Side-chain substitutions in a minibinder against the antitoxin ParD

The site on the bacterial antitoxin ParD posed a problem of mixed chemistry. Its hydrophobic side chains lay along two helical stretches, interspersed with acidic and basic residues and separated by a glycine-rich loop. A binder had to cover the nonpolar surface while accommodating both kinds of charge and the loop's exposed backbone. All structures and binding effects described here were predicted by computation, and none was measured in a laboratory.

Target sequence: MPSSYAIGQHFEQFIKNQIAQGRYASASEVVRDALRLLEEVEQRRAAALETLREEIRKGLASGEGKSADEVLARLEGKYTRLAERG

Starting binder, 91 residues: SEEITADMLLEKVKEIEKNYPELVNPDGSMSEKAKAKFAVPMIRFMRTYKVTKDSLLIAAAILLEEYESGGKNPLILAALELLVEAIIDLN

Each round was compared with the parent sequence, meaning the best design up to that point.

Round 1. Following Val40Leu/Ala60Leu/Lys72Gln, predicted binding to the target was greatly reduced. In the parent, binder Val40 had rested on target Tyr79 and Thr80, binder Ala60 on target Ile56, and binder Lys72 on target Arg45. The variant could not be placed reliably on the target. The larger leucines may have crowded closely fitted surfaces, but the three effects could not be separated.

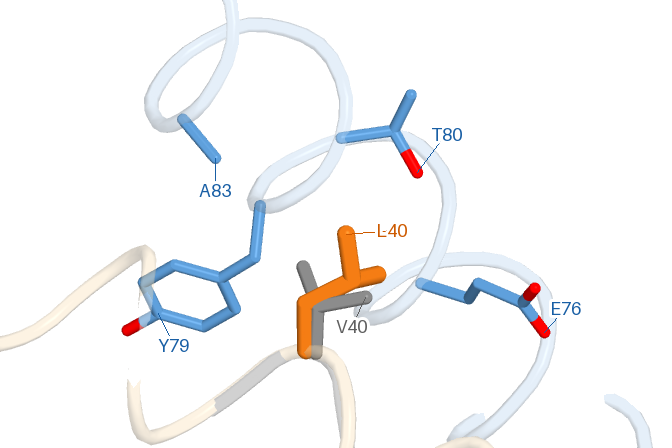
Val40Leu beside target Glu76, Tyr79, Thr80 and Ala83, with the old side chain in gray, the new one in orange and target residues in blue. Each close-up shows one of several predicted models, with close polar atoms joined by dashes; a bond that most other predictions lack is treated as absent in the text.

Round 2. Given Tyr67Asn, modelled binding stayed about level, and the parent was kept. The tyrosine, on binder helix 3, had lain against target Arg45 and Leu49, whereas the shorter asparagine only grazed them. The ring's contact therefore seemed to contribute little.

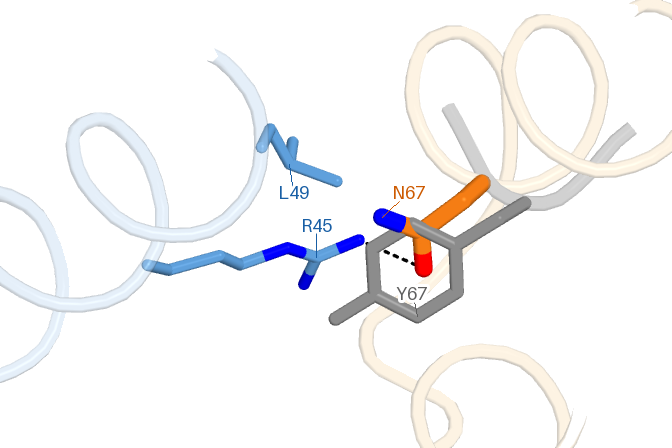
Tyr67Asn with target Arg45 and Leu49.

Round 3. Introduced into the parent sequence, Ala36Ser/Leu56Thr/Glu85Asp produced a predicted loss in binding. Glu85, on binder helix 4, had lain against target Leu75 and Tyr79, hydrogen-bonded to that tyrosine and formed a salt bridge with target Lys78. Binder Ala36 had met target Tyr79, Leu82 and Ala83, while binder Leu56 scarcely reached target Ala68. No dependable complex emerged. Shortening the well-connected glutamate by one methylene was a plausible cause, though not an isolated one.

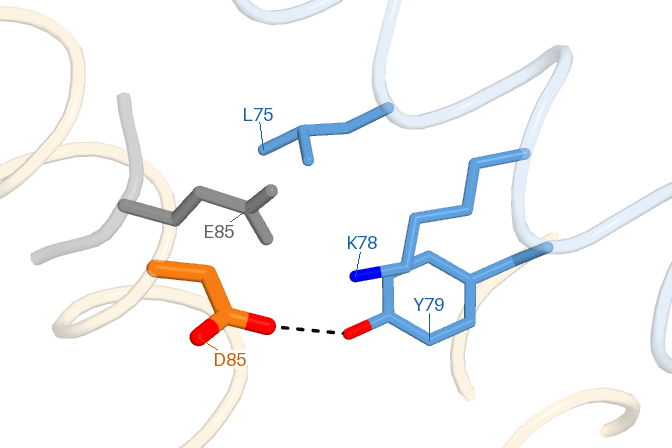
Glu85Asp with target Leu75, Lys78 and Tyr79.

Round 4. According to the prediction, Ala36Leu/Leu56His/Ile88Leu made the binder far worse at holding the target. The substitutions enlarged the helix 2 residue facing target Tyr79, Leu82 and Ala83, put a polar ring near target Ala68, and reshaped the side chain that had touched target Glu55. With the variant's placement uncertain, the contacts could not show which change mattered.

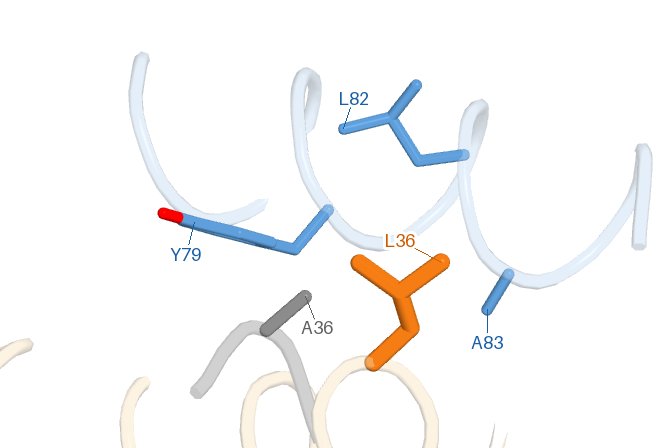
Ala36Leu with target Tyr79, Leu82 and Ala83.

Round 5. Following Asp54Lys/Leu90Met, computed binding was enhanced, and the variant became the parent sequence. Binder Met90, near the end of helix 4, kept the leucine's contacts with target Ala68 and Val71 and made a backbone-to-backbone hydrogen bond with target Lys66. Binder Asp54 had skimmed the target loop around Glu64, and the lysine made no lasting contact. Elsewhere, binder Lys53 gained a hydrogen bond to the backbone of target Gly63, and binder Leu80 met target Leu52. Removing a negative charge near a target glutamate may have helped, as may methionine's flexibility, but neither substitution was tested alone.

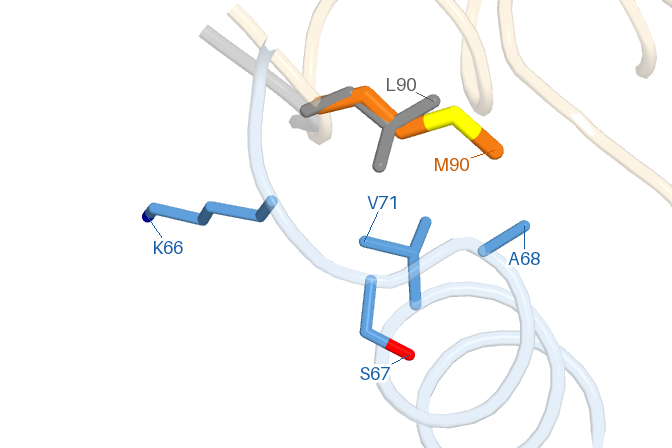
Leu90Met with target Lys66, Ser67, Ala68 and Val71.

Round 6. With Leu77Ile, predicted binding stayed essentially level, and the parent was retained. Both isomers, on binder helix 4, only brushed target Leu49 and Leu52, so moving the branch point presumably altered little at the interface.

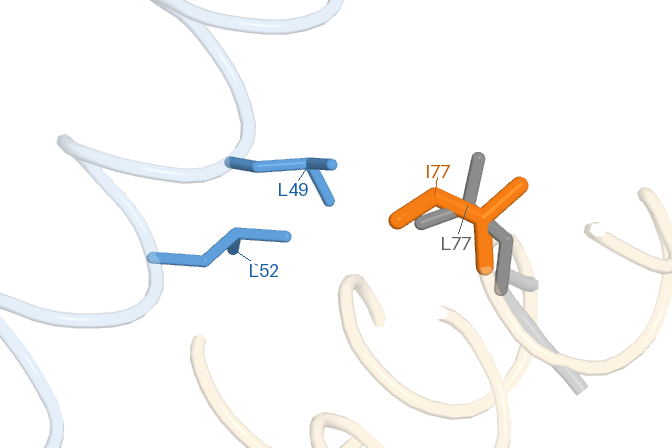
Leu77Ile with target Leu49 and Leu52.

Round 7. Introduced into the parent sequence, Ala61Lys/Ile88Pro/Asp89Glu produced no net change in modelled binding and was not kept. Binder Lys61 reached target Ile56, while binder Pro88 gave up the isoleucine's contact with target Glu55. Binder Glu89 preserved the contact with target Val71 and the salt bridge with target Arg74. Backbone hydrogen bonding to target Lys66 shifted from binder Met90 to its neighbors Glu89 and Asn91. Gains and losses appeared to cancel.

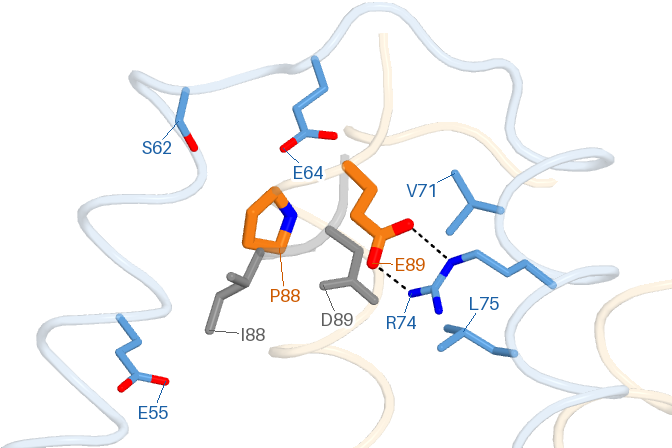
Asp89Glu and Ile88Pro with target Glu55, Ser62, Glu64, Val71 and Arg74.

Round 8. Arg44Gln/Arg47Asp/Glu85Asp was predicted to make the binder worse at holding the target. Both arginines, on binder helix 2, had formed salt bridges with target Glu76. The glutamine offered only a hydrogen bond, and binder Asp47 set a negative charge beside that glutamate. Binder Asp85 kept the polar links to target Lys78 and Tyr79 but lost the packing against target Leu75 and Tyr79. Repulsion and reduced nonpolar contact were both likely contributors.

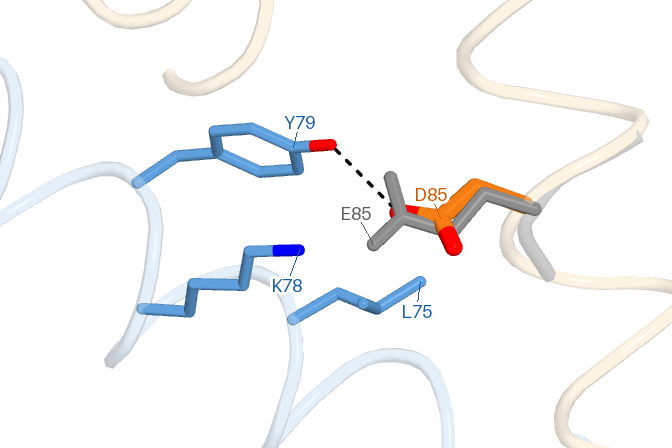
Glu85Asp beside target Leu75, Lys78 and Tyr79.

Round 9. Following Ile43His/Glu85His, predicted binding was sharply reduced. Ile43, on binder helix 2, had nestled against target Leu72, Leu75 and Glu76. No trustworthy arrangement was obtained for the variant. A polar imidazole probably suited that largely aliphatic patch poorly, and a mostly neutral histidine at binder position 85 was unlikely to replace the salt bridge with target Lys78.

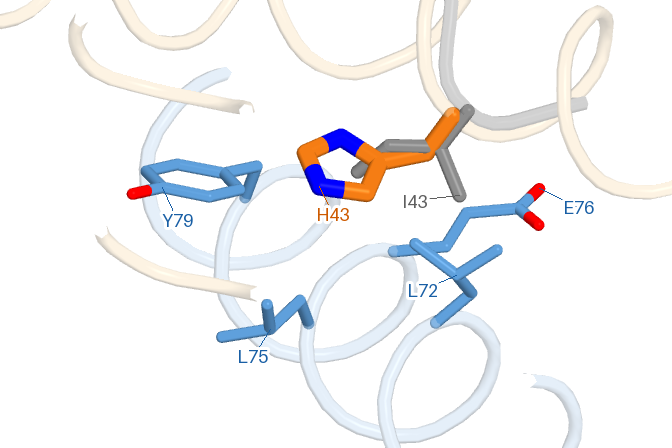
Ile43His with target Leu72, Leu75, Glu76 and Tyr79.

Round 10. Given Asp89Leu/Met90Arg, computed binding dropped. Binder Leu89 touched target Val71 and Leu75 but forfeited the aspartate's salt bridge with target Arg74. Binder Arg90 hydrogen-bonded to the backbone of target Ser67, yet lost the methionine's contact with target Ala68 and its backbone bond to target Lys66, and brought a positive charge close to that lysine. Poorer charge matching seemed to outweigh the new contacts.

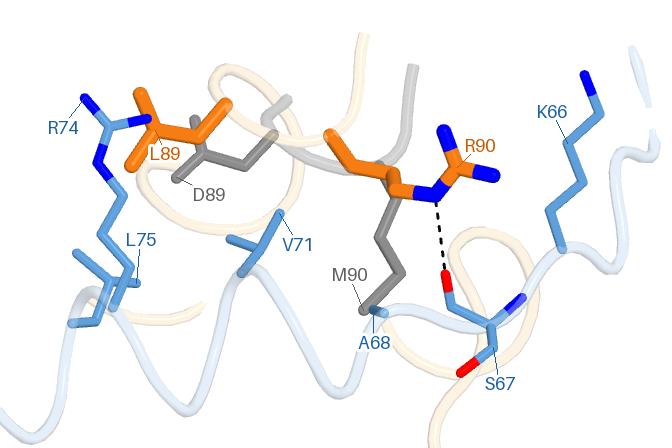
Met90Arg and Asp89Leu with target Lys66, Ser67, Ala68, Val71, Arg74 and Leu75.

Round 11. Introduced into the parent sequence, Lys33Val/Ala86Phe produced a loss in predicted binding. Binder Lys33 had touched target Ala83 and hydrogen-bonded to the backbone of target Arg85, whereas valine met only target Gly86. On binder helix 4, Phe86 pressed against target Ala68, Val71, Leu72 and Leu75, a surface that alanine had hardly reached. The lost hydrogen bond may have been costly, or the ring may have been too bulky for the space.

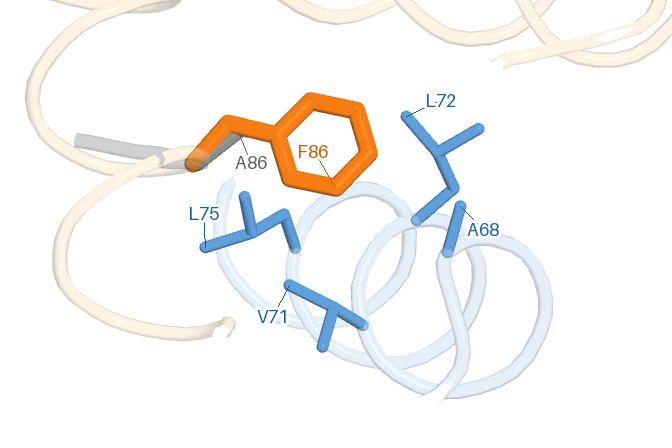
Ala86Phe with target Ala68, Val71, Leu72 and Leu75.

Round 12. According to the prediction, Lys53Met/Ala61Met/Glu85Arg left the binder worse at holding the target. Binder Met53 could not make the lysine's hydrogen bonds to target Ser62 and Gly63. Binder Arg85 still touched target Leu75 but lost the links to target Lys78 and Tyr79. These polar losses probably counted for more than the new contact between binder Met61 and target Ile56.

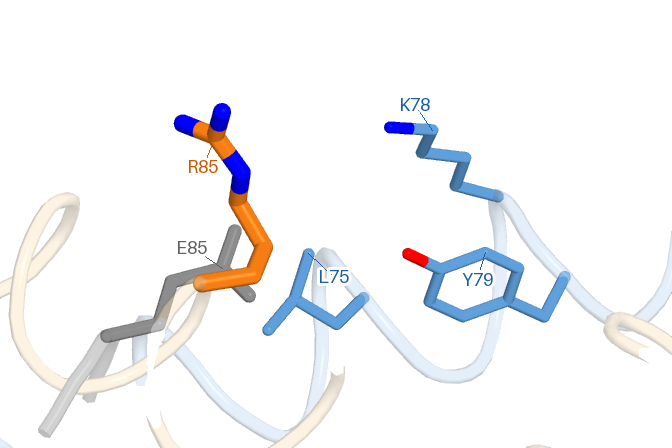
Glu85Arg with target Leu75, Lys78 and Tyr79.

Round 13. Following Ala36Asn/Ala78Glu/Leu80Val, modelled binding was enhanced, and all three substitutions entered the parent sequence. On binder helix 4, Glu78 formed a salt bridge with target Arg44, where alanine had made no persistent contact. Binder Asn36 met the same target residues as the alanine before it, and binder Val80 withdrew from target Leu52. Binder Lys53 also gained a salt bridge with target Glu55, although binder Lys35 now sat near the like charge of target Arg44. The new ion pairs offered a possible explanation, but no single substitution could be credited.

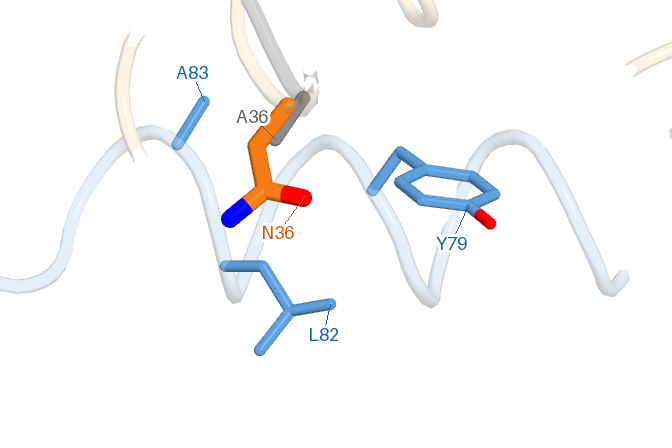
Ala36Asn with target Tyr79, Leu82 and Ala83, the old binder superimposed on the new pose.

Round 14. With Arg47Tyr/Met90Tyr, predicted binding dropped steeply. Binder Tyr47 exchanged the salt bridge with target Glu76 for hydrogen bonds to that residue and to the backbone of target Ala73. Binder Tyr90 kept the methionine's contacts and spread onto target Glu64, Gly65 and Lys66. Losing the ion pair may have hurt, but the contacts did not explain so large a decline.

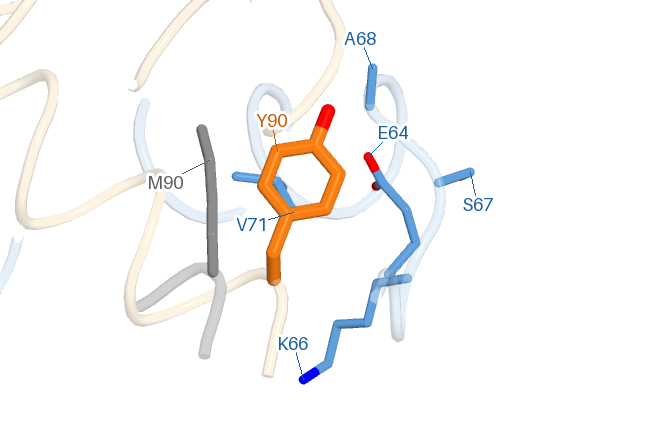
Met90Tyr with target Glu64, Lys66, Ser67, Ala68 and Val71.

Round 15. Introduced into the parent sequence, Asn36Ser produced no net change in computed binding and was not adopted. Serine lay against target Tyr79, Leu82 and Ala83 just as asparagine had. This suggested that the amide was dispensable, and that the loss in round 3 owed more to the substitutions that had accompanied serine.

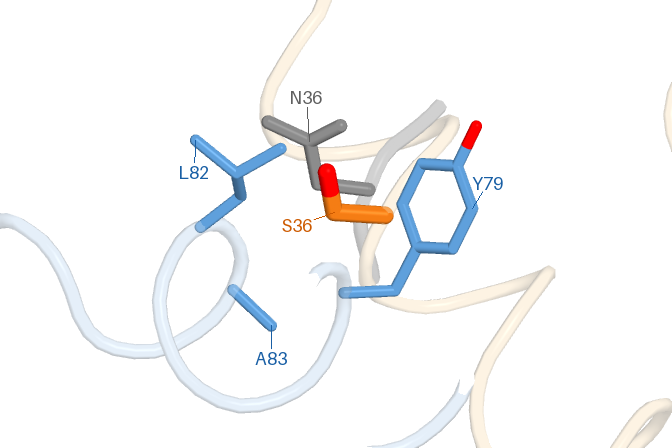
Asn36Ser with target Tyr79, Leu82 and Ala83.

Round 16. According to the prediction, Leu57Ala made the binder better at holding the target, and it was carried forward. The leucine, on binder helix 3, had leaned on target Glu55 and Ile56, whereas alanine met target Leu60. Nearby, binder Lys53 gave up its salt bridge with target Glu55 but gained contact with target Gly59 and hydrogen bonds to target Gly63 and Glu64. Binder Lys35 also no longer sat close to target Arg44. The smaller side chain apparently let the target's helix end and loop settle more comfortably against the binder.

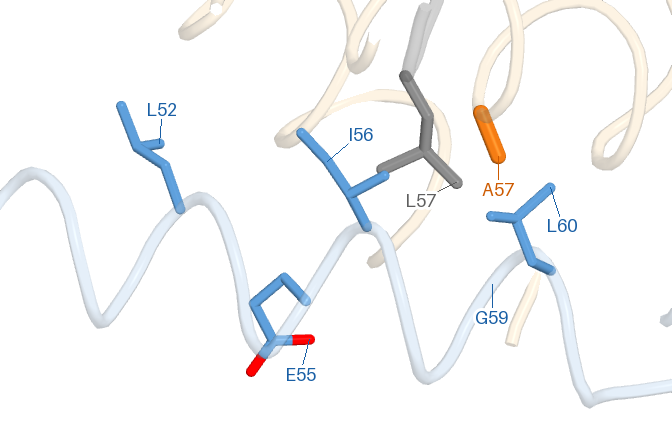
Leu57Ala with target Glu55, Ile56, Gly59 and Leu60.

Round 17. Following Asn36Val, predicted binding was essentially unaltered, and the parent stood. Valine retained the contacts with target Tyr79, Leu82 and Ala83, so this position seemed to accept compact side chains whether polar or nonpolar.

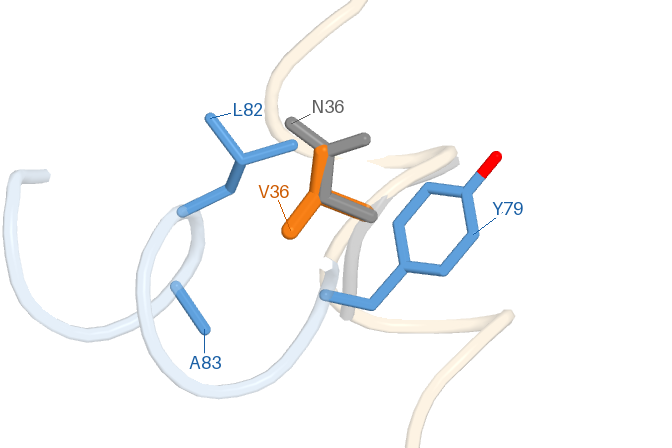
Asn36Val with target Tyr79, Leu82 and Ala83.

Round 18. Given Ala61Met, modelled binding stayed about level, and the substitution was not kept. The alanine, on binder helix 3, had only grazed target Ile56, while methionine extended to target Leu60. The added contact may have been too peripheral to matter.

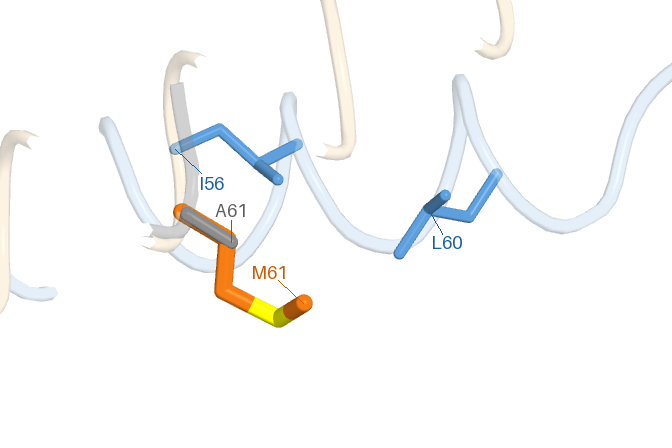
Ala61Met with target Ile56 and Leu60.

The best design was the round 16 variant, whose predicted binding was far better than that of the start and whose interface was modelled with confidence. It carried Ala36Asn/Asp54Lys/Leu57Ala/Ala78Glu/Leu80Val/Leu90Met.

Final sequence: SEEITADMLLEKVKEIEKNYPELVNPDGSMSEKAKNKFAVPMIRFMRTYKVTKKSLAIAAAILLEEYESGGKNPLILEAVELLVEAIIDMN

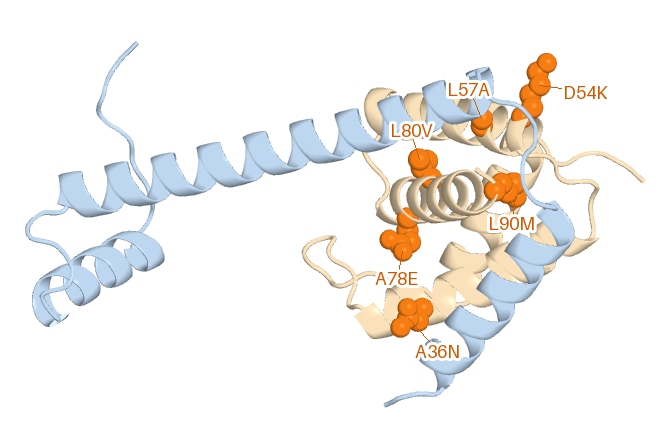
The whole final complex, with the target in pale blue, the binder in pale orange and side chains that differ from the start as orange spheres.

Along the target's C-terminal helix, the predictions favored aliphatic packing bordered by matched charges. Binder Val40 and Ile43 covered target Leu72, Leu75 and Tyr79, and binder Arg44 and Arg47 paired with target Glu76. Binder Glu85 supplied both the length to pack against target Leu75 and a carboxylate for target Lys78 and Tyr79. Every variant that replaced one of these five binder residues fared worse, although each carried more than one substitution.

Around the target loop, the predictions favored a binder with hydrogen-bonding Lys53, an acidic residue at position 89, flexible Met90 (introduced together with Lys54) and a small side chain at position 57, the only gain traced to a single substitution. Binder position 36 accepted asparagine, serine or valine, and the single changes at binder positions 61, 67 and 77 mattered little. The predictions argued against placing like charges beside target Glu76, Lys78 or Lys66 and, again from combined substitutions only, against added bulk at binder positions 40, 60, 86 and 90. On this target, extra contact alone did not ensure better predicted binding, which seemed to depend more on close fit and complementary charge.